# Reading an interface on ribosomal protein uL18, one replacement at a time

The target is the bacterial large ribosomal subunit protein uL18, and the binder is a 91-residue minibinder.

Target sequence: MNVFRSNKNIYAQIIDDVEGVTLVSASTLDSAISDGNKTEQAAGVGKLVAERASEKNIKKVVFDRGGYLYHGRVQALADAARKSGLEF
Starting binder sequence: QIIMRIWEEGDGPDGPPGRDAYIAPLSRRDNLWFRIERRGGRFFLRLEDARRPPEESILLAEAPSLEEAMRRAVAHARRYRAARLRALRAR

Computed backbone of the complex, before any changes:
Amino acid sequence: MNVFRSNKNIYAQIIDDVEGVTLVSASTLDSAISDGNKTEQAAGVGKLVAERASEKNIKKVVFDRGGYLYHGRVQALADAARKSGLEF
Amino acid sequence: QIIMRIWEEGDGPDGPPGRDAYIAPLSRRDNLWFRIERRGGRFFLRLEDARRPPEESILLAEAPSLEEAMRRAVAHARRYRAARLRALRAR
């Protein structure tokens, strides 16, 4: 009987693809992320990365979600980022 | 252009104990994914085609840290997109 490793961290990056650099990032390892279930933590990451993007006057991004299973933690992160002002 | 990329950490149910892996998409159209695996204190960035067997994945970089491996993935994605743009202009 094994424990599945479904509680691993999630990272979000905002990247300037022309310059090849990360402009802002956030993850479940950030101290600003409150305790909660994995979906709530992913939403926190989405909110945090969107807030950090806003501080750098970044509003519009491209998010390619076609290959991801757009549910679970990825969906929670993306929905929270959009609710927090990031446009995609 | 400004891109949001999400990486999910996970070993999978069949992975060896203590192995860390991170995955993120590169191209929905071409079914390409990045995978970073930690082995022996180093990080290996691979390019995976979801339509092909996993043994056909391509090693793109070996890095001393996860951050550097992710940076190498960003650089590769830029080169990939530039090459795609050139191919579209040629035809």
């Amino acid at each position: 009987m094994n424990v599945f490793r479904s509680n691993k961290n999630i990272y979000a990056q905002i990247i300037d693809d022309v310059e090849g650099v990360t402009l802002v990032s956030a993850s479940t390892l950030d101290s600003a992320i409150s305790d909660g279930n994995k979906t709530e933590q992913a939403a926190g990451v989405g909110k945090l990365v969107a807030e950090r993007a806003s501080e750098k006057n970044i509003k519009k991004v491209v998010f390619d979600r076609g290959g991801y299973l757009y549910h679970g933690r990825v969906q929670a992160l993306a929905d929270a980022a959009r609710k927090s002002g990031l446009e995609f | 252009q400004i891109i949001m990329r999400i990486w999910e950490e996970g070993d999978g149910p069949d992975g060896p104990p203590g192995r860390d892996a991170y995955i993120a998409p590169l191209s929905r159209r071409d079914n390409l994914w990045f995978r970073i695996e930690r082995r022996g204190g180093r990080f290996f960035l691979r390019l995976e085609d979801a339509r092909r067997p996993p043994e056909e994945s391509i090693l793109l970089a070996e890095a001393p840290s996860l951050e550097e491996a992710m940076r190498r993935a960003v650089a590769h994605a830029r080169r990939y997109r530039a090459a795609r743009l050139r191919a579209l202009r040629a035809r």

Every structure and every outcome described here was computed, not measured in a laboratory.

## The site on uL18

The binder lays its first strand between two stretches of the target. On one side is the target strand running from Ile10 to Asp16; on the other is the loop around Val62. Their backbones hydrogen-bond with the binder's, while side chains reach greasy patches (Ile10, Ile14, Ile15, Phe63, Val74, Leu77) and charged spots (Lys8, Asp17, Arg73). The binder's long helix covers Tyr11, Ile15 and the turn near Gly20.

Each trial makes several replacements at once in the parent sequence, the best design so far, so an outcome belongs to the group unless another trial separates its members.

## The binder's first strand

Trial 1 puts histidine in place of Ile3, tryptophan in place of Arg5, threonine in place of Ile6 and tyrosine in place of Glu9. If the parent sequence is edited this way, it is predicted to bind the target less strongly, so it stays unchanged. All four residues sit on the first strand. Ile6 fills a greasy pocket formed by the target's Ile10, Phe63, Val74 and Leu77, and Glu9 hydrogen-bonds with the target's Asn9. The edited binder has no reliable modelled placement, so its new contacts can't be read. Threonine is smaller and more polar than isoleucine, which may suit that pocket poorly.

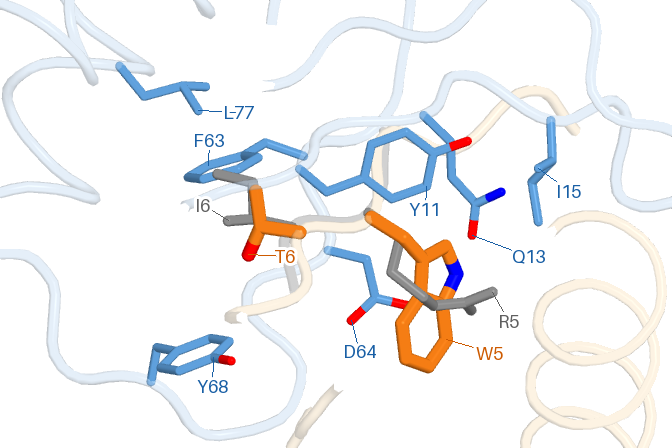
Threonine in place of Ile6 and tryptophan in place of Arg5, with the old side chains in gray, the new ones in orange and target residues including Tyr11, Ile15, Phe63 and Leu77 in blue. Dashes in these pictures mark polar contacts in a single prediction; the text goes by what most predictions agree on, which may be fewer bonds.

Trial 2 tests leucine in place of Arg5, glycine in place of Glu8 and aspartate in place of Ala24. In this model, the trio appears to leave the binder worse at binding the target, and the parent sequence stands. Arg5 lies against the target's Ile15, Glu8 forms a salt bridge with the target's Arg73, and Ala24 only grazes the target's Tyr68. Again the edited complex can't be placed with confidence. One likely cost is at position 8, since glycine has no charge to offer Arg73.

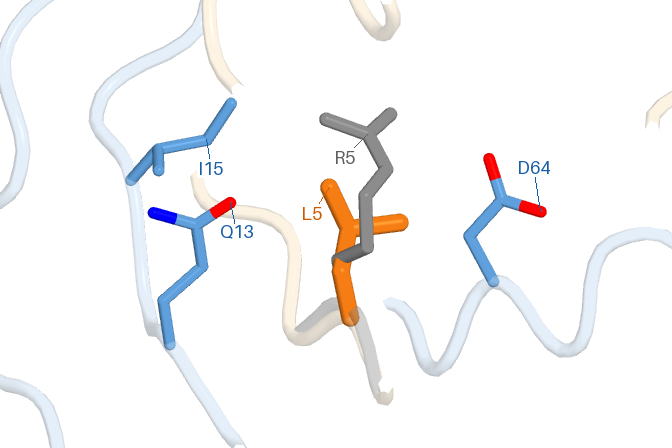
Leucine in place of Arg5, near the target's Gln13, Ile15 and Asp64.

Trial 3 brings serine in place of Gln1, methionine in place of Arg5, valine in place of Gly10 and arginine in place of Ala75. Note on this set: it is predicted to improve affinity for the target by a large margin, and all four replacements are carried forward. Ser1 keeps its backbone pairing with the target's Asp17 but gives up packing on Val62. Met5 keeps both the backbone pairing with Gln13 and the contact with Ile15. Val10 and Arg75 add only light touches, to the target's Lys8 and Gly20. Uncharged methionine may sit more comfortably than arginine against Ile15, though the trial doesn't isolate it.

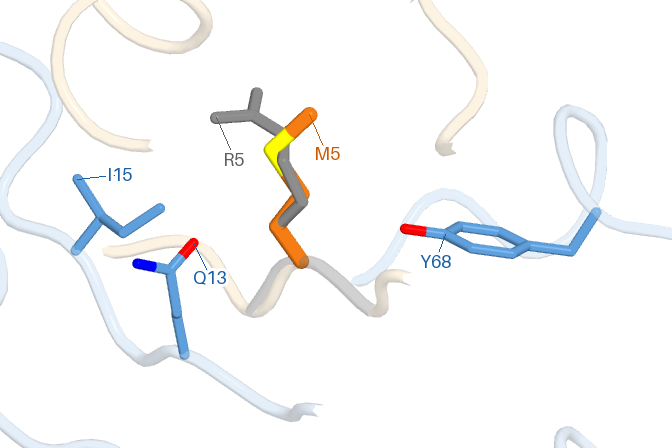
Methionine in place of Arg5, beside the target's Gln13, Ile15 and Tyr68.

## Second strand and helix

Trial 4 places tryptophan in place of Tyr22, on the second strand, with aspartate in place of Glu67 and alanine in place of Val74, both on the helix. The predicted verdict on the three is improved binding, and they join the parent sequence. Trp22 still stacks against the target's Tyr11 and now hydrogen-bonds to it. Glu67 had no steady contact, whereas Asp67 hydrogen-bonds to the target's Gln13 and Thr22. Ala74 keeps Ile15 but loses Asp17. The new polar contacts of Asp67 may help, since both of its partners are polar too.

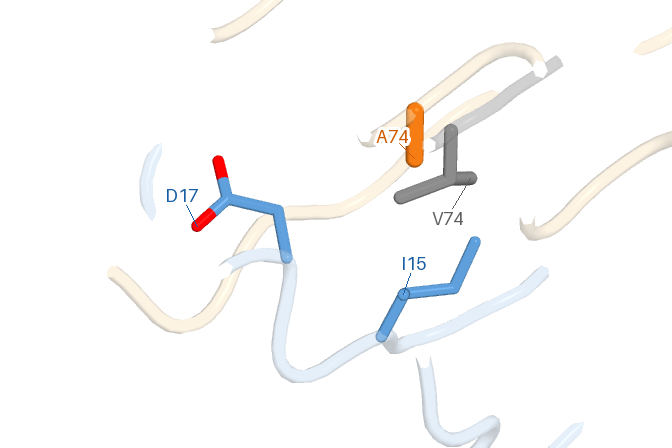
Alanine in place of Val74, near the target's Ile15 and Asp17.

Trial 5 sets leucine in place of Ile3, phenylalanine in place of Glu8 and lysine in place of Met70. If the parent sequence takes these on, it is expected to bind the target far less strongly, so none is kept. Phe8 gains greasy contact with the target's Phe4 and Val74 but loses the salt bridge with Arg73. On the helix, Lys70 keeps Gln13 and loses Tyr11. The hydrogen bonds from Trp22 and Asp67 vanish as well. The extra greasy contact at position 8 may not repay the lost charge pair.

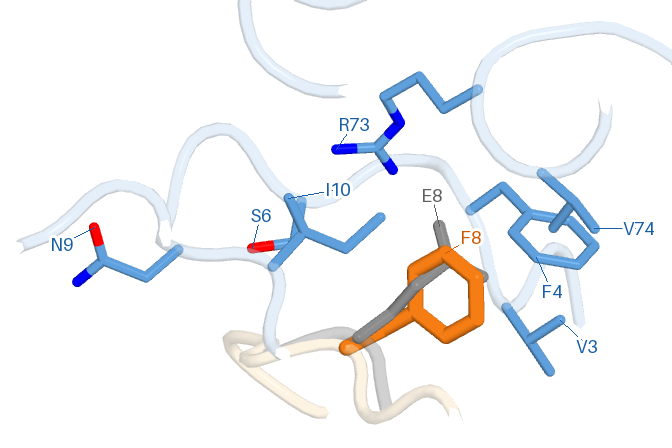
Phenylalanine in place of Glu8, among the target's Phe4, Ile10, Arg73 and Val74.

Trial 6 combines alanine in place of Ser1, tyrosine in place of Pro13 and leucine in place of Arg71. In this model, the combination appears to leave the binder about as good at binding the target as before, and the parent sequence is retained. Ser1 holds the target's Asp17 through its backbone, and Ala1 does the same, which may be why losing the hydroxyl costs little. Tyr13 gives up a faint touch on the target's Phe4. On the helix, Leu71 loses a hydrogen bond to the backbone of Gly20, and Asp67 loses its own bonds. The contacts don't explain why those losses go unpunished.

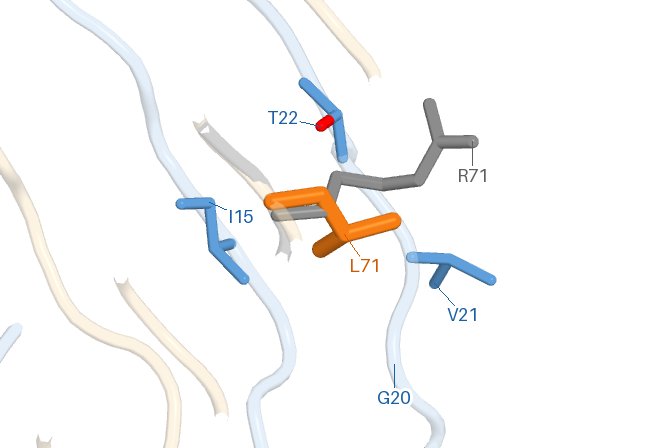
Leucine in place of Arg71, facing the target's Ile15, Gly20, Val21 and Thr22.

## Greasy anchors and strand ends

Trial 7 tries asparagine in place of Met4, lysine in place of Trp33, tyrosine in place of Ala50 and glutamine in place of Met70. Note on this group: it is predicted to weaken affinity for the target severely, so the parent sequence is untouched. Met4, on the first strand, packs against the target's Ile14, Phe63 and Phe88. Trp33 covers the target's Met1, which Ala50 grazes, and Met70 rests on Tyr11 and Gln13. No dependable placement emerges after editing. Polar asparagine is probably a poor match for Met4's greasy surroundings.

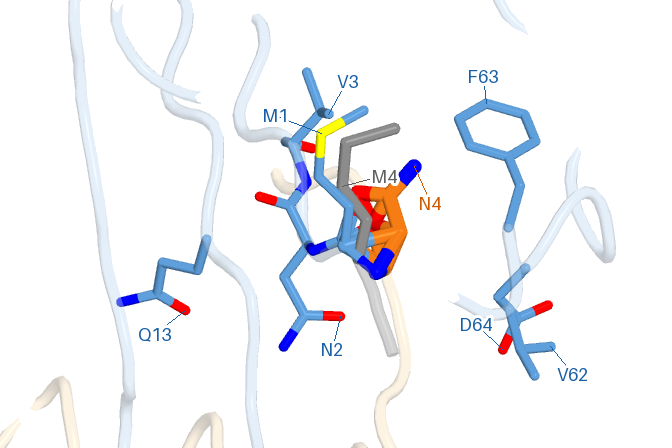
Asparagine in place of Met4, near the target's Val62 and Phe63.

Trial 8 uses valine in place of Ile3, glutamate in place of Pro17 and serine in place of Asp20. The predicted verdict on these is improved binding, and all three are carried forward. Val3 preserves the backbone pairing with the target's Ile15 and the packing on Asp17. Glu17, in a loop, touches nothing steadily, as was true of the proline. Ser20, on the second strand, gains a hydrogen bond to the target's Lys8, where Asp20 had no steady contact. That bond may contribute, but the trial can't single it out.

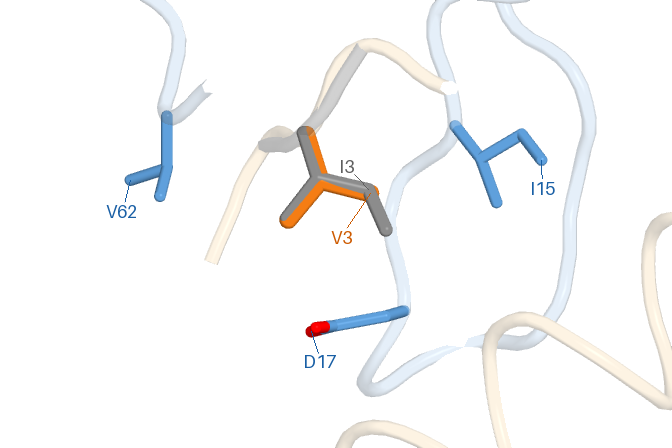
Valine in place of Ile3, near the target's Ile15, Asp17 and Val62.

Trial 9 introduces phenylalanine in place of Val3, proline in place of Asp11 and lysine in place of Arg78. If the parent sequence is changed in this way, the model expects it to bind the target less strongly, and the changes are dropped. Phe3 keeps the valine's contacts and adds Val62. Pro11 loses the salt bridge with the target's Lys8 and the packing on Phe4. Lys78, on the helix, trades its salt bridge with the target's Asp17 for a hydrogen bond to the backbone of Val18. Losing two charge pairs may outweigh the extra packing.

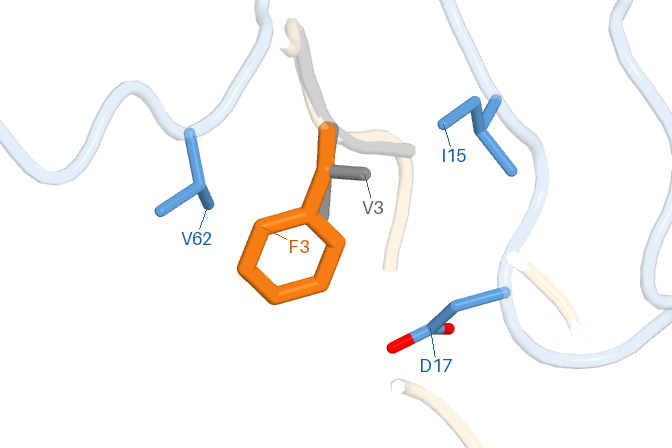
Phenylalanine in place of Val3, near the target's Ile15, Asp17 and Val62.

## Charged residues along the edge

Trial 10 has arginine in place of Glu8, alanine in place of Glu9 and tyrosine in place of Arg78. In this model, the set appears to leave the binder far worse at binding the target, and the parent sequence holds. Arg8 now sits close to the target's Arg73, like charge near like, where Glu8 had made a salt bridge. Ala9 keeps its backbone pairing with Asn9 but loses the side-chain hydrogen bonds to Asn9 and Tyr11. Tyr78 still packs on the target's Asp17 and Val18, without the salt bridge. Repulsion at position 8 is a plausible part of the cost.

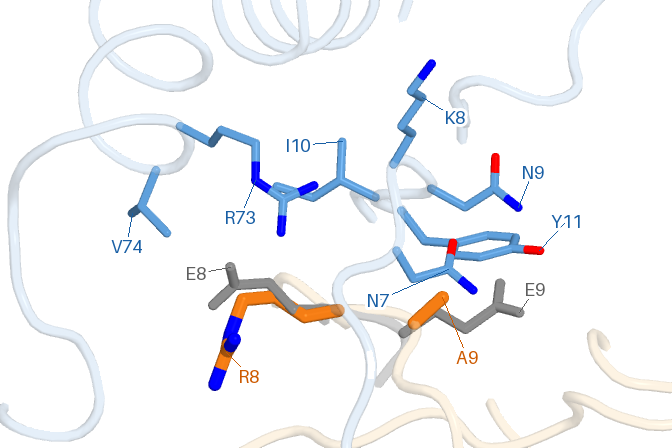
Alanine in place of Glu9 and arginine in place of Glu8, among the target's Lys8, Asn9, Tyr11 and Arg73.

Trial 11 joins glutamate in place of Ser1, leucine in place of Val3, arginine in place of Glu8 and valine in place of Ala74. Note on this foursome: it is predicted to weaken affinity for the target greatly, so it isn't adopted. Glu1 and Leu3 both gain packing on the target's Val62, and Val74 regains Asp17. But Glu1 brings a negative charge close to Asp17, Arg8 has no salt bridge with Arg73, and Arg78 loses its own with Asp17. Unfavorable charge placement probably outweighs the added packing.

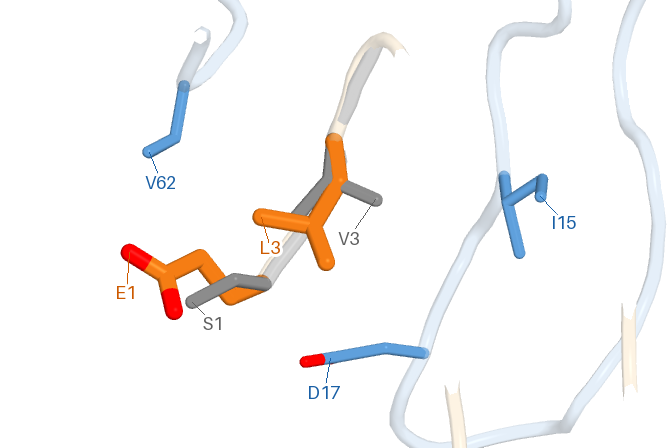
Leucine in place of Val3 and glutamate in place of Ser1, near the target's Ile15, Asp17 and Val62.

Trial 12 offers valine in place of Glu8, phenylalanine in place of Ile23 and tyrosine in place of Arg28. The predicted verdict on the three is reduced binding, and the parent sequence remains. Val8 packs on the target's Val3 and Ile10, and Phe23, on the second strand, newly reaches Met1 and Val3. In return, position 8 loses the salt bridge with Arg73, and Tyr28, in a loop, loses the hydrogen bond to the backbone of Tyr68. An uncharged valine can't replace the ionic pair, which may matter here.

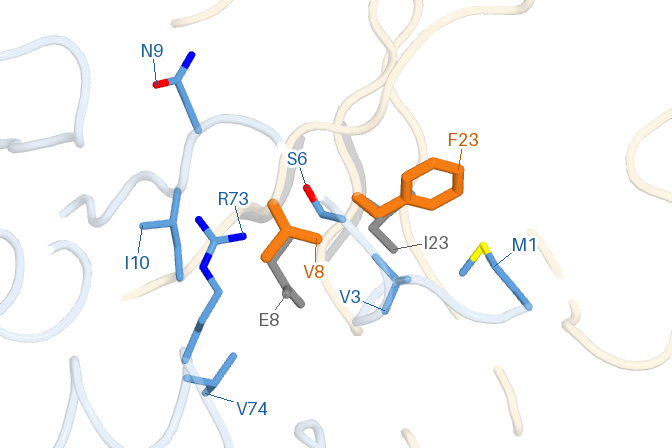
Valine in place of Glu8 and phenylalanine in place of Ile23, near the target's Met1, Val3, Ile10 and Arg73.

## Strand and helix together

Trial 13 swaps in glutamate in place of Ile2, tryptophan in place of Val3, leucine in place of Asp67 and valine in place of Arg75. If the parent sequence carries these, it is predicted to bind the target less strongly, so it stays as it is. Glu2 keeps its backbone pairing with the target's Val62, but its side chain moves from Leu23 to Ile14 and Ile58. Trp3 gains Val62 and a hydrogen bond to Asp17. Leu67 loses the hydrogen bonds to Gln13 and Thr22, while Val75 still packs on Gly20. A charged glutamate among greasy residues is a likely weakness.

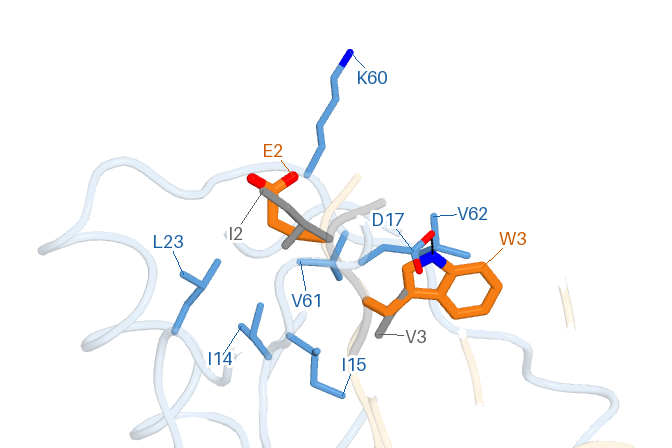
Glutamate in place of Ile2 and tryptophan in place of Val3, near the target's Ile14, Asp17, Leu23 and Val62.

Trial 14 puts alanine in place of Ser1, valine in place of Ile2, phenylalanine in place of Ile6 and alanine in place of Glu9. In this model, the group appears to leave the binder much worse at binding the target, and nothing is kept. Ile6 occupies the pocket of Ile10, Phe63, Val74 and Leu77, while Glu9 hydrogen-bonds to the target's Asn9 and Tyr11. The edited complex has no trustworthy pose. Phenylalanine may be too large for a pocket that isoleucine fills.

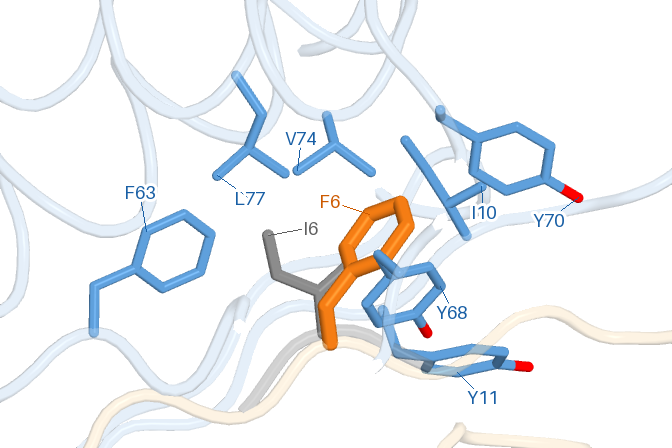
Phenylalanine in place of Ile6, near the target's Ile10, Phe63, Val74 and Leu77.

## The corner around Lys8 and Asn9

Trial 15 has arginine in place of Glu9, glutamine in place of Val10 and glycine in place of Met70. Note on this trio: it is predicted to leave affinity for the target about as it is, and the parent sequence is kept. Arg9 retains the backbone pairing with Asn9 and packs on Asn7, but its side chain loses Lys8 and Tyr11. Gly70 barely reaches the target's Gln13 and Ile15. Asp11 and Ser20 both let go of Lys8, while Trp7 gains a hydrogen bond to Gln13. The contacts don't clearly explain the level result.

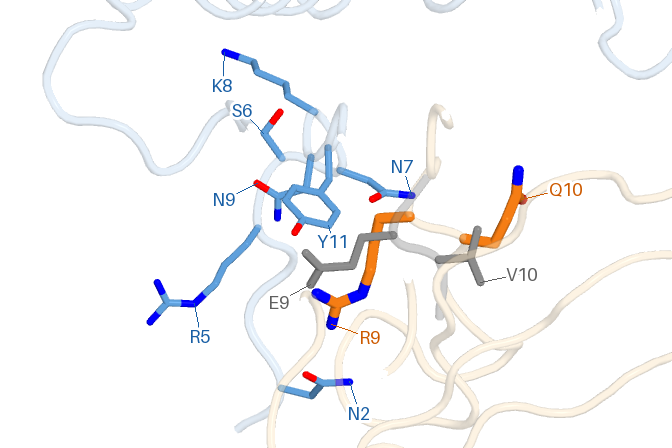
Arginine in place of Glu9 and glutamine in place of Val10, near the target's Asn7, Lys8, Asn9 and Tyr11.

Trial 16 repeats arginine in place of Glu9, now with lysine in place of Arg35 and glutamine in place of Arg78. The predicted verdict on this version is strongly reduced binding, and the parent sequence is unchanged. Arg9 again loses Lys8 and Tyr11. Lys35, on the third strand, gives up only a faint touch on the target's Asn2. Gln78 still packs on Asp17 but has no salt bridge with it. Neutral glutamine can't make that ionic pair, a plausible reason for the cost.

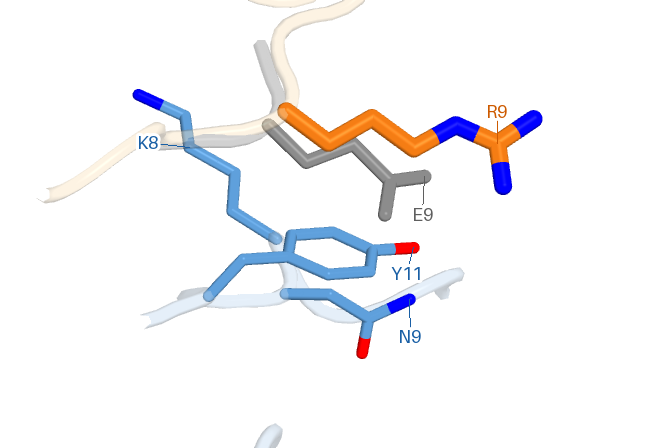
Arginine in place of Glu9, near the target's Lys8, Asn9 and Tyr11.

Trial 17 tests tyrosine in place of Glu9, glutamate in place of Pro16 and glutamine in place of Glu48. If the parent sequence is edited with these, it is predicted to bind the target far less strongly, and they are set aside. Tyr9 keeps the backbone pairing with Asn9 and packs on Asn7, but loses Lys8 and the hydrogen bonds to Asn9 and Tyr11. Glu16 loses a light touch on Lys8, and position 48 has no steady contact either way. Tyrosine lacks the negative charge that suits the surroundings of Lys8, which may count against it.

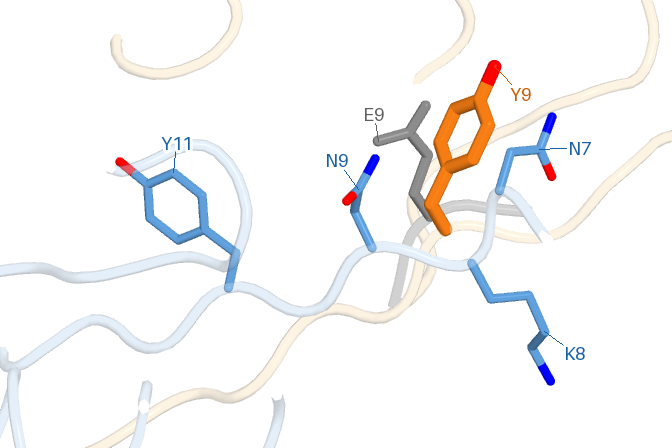
Tyrosine in place of Glu9, near the target's Asn7, Lys8, Asn9 and Tyr11.

## The design that remains

The best design is the parent sequence as it stood after trial 8, predicted to bind far better than the starting one.

Final binder sequence: SIVMMIWEEVDGPDGPEGRSAWIAPLSRRDNLWFRIERRGGRFFLRLEDARRPPEESILLAEAPSLDEAMRRAARHARRYRAARLRALRAR

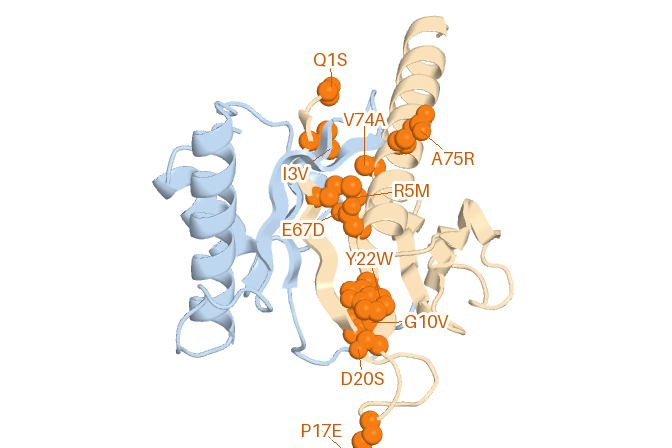
The whole final complex, with the target in pale blue, the binder in pale orange and the side chains that differ from the start as orange spheres.

## What this target wants from a binder

The predictions favor a first strand whose backbone pairs with both neighboring stretches of uL18, with side chains matched to each spot. Positions 4 and 6 face greasy surroundings and seem to want medium-sized greasy residues, methionine and isoleucine. Polar replacements there, and a bulky phenylalanine at 6, appeared only in losing groups. Position 3 does well with valine; larger side chains gained contacts, yet never in a winning group. Position 5 is best served by methionine so far.

The clearest charge lesson is at position 8. Glutamate pairs with the target's Arg73, and glycine, phenylalanine, valine and arginine all came in groups predicted to be worse. Arg78, facing Asp17, shows the same pattern against lysine, tyrosine and glutamine. Glutamate at 9 is also favored, less firmly, because arginine there once came out level.

On the helix, Asp67 suits polar Gln13 and Thr22, and a small alanine at 74 is enough beside Ile15. Trp22 complements Tyr11. Positions 1 and 71 look more forgiving, since alanine and leucine there came out level together. What to avoid is a charge beside its like, a polar side chain in a greasy pocket, and extra packing bought by giving up a salt bridge. Because the edits came in groups, these remain leanings, not proofs.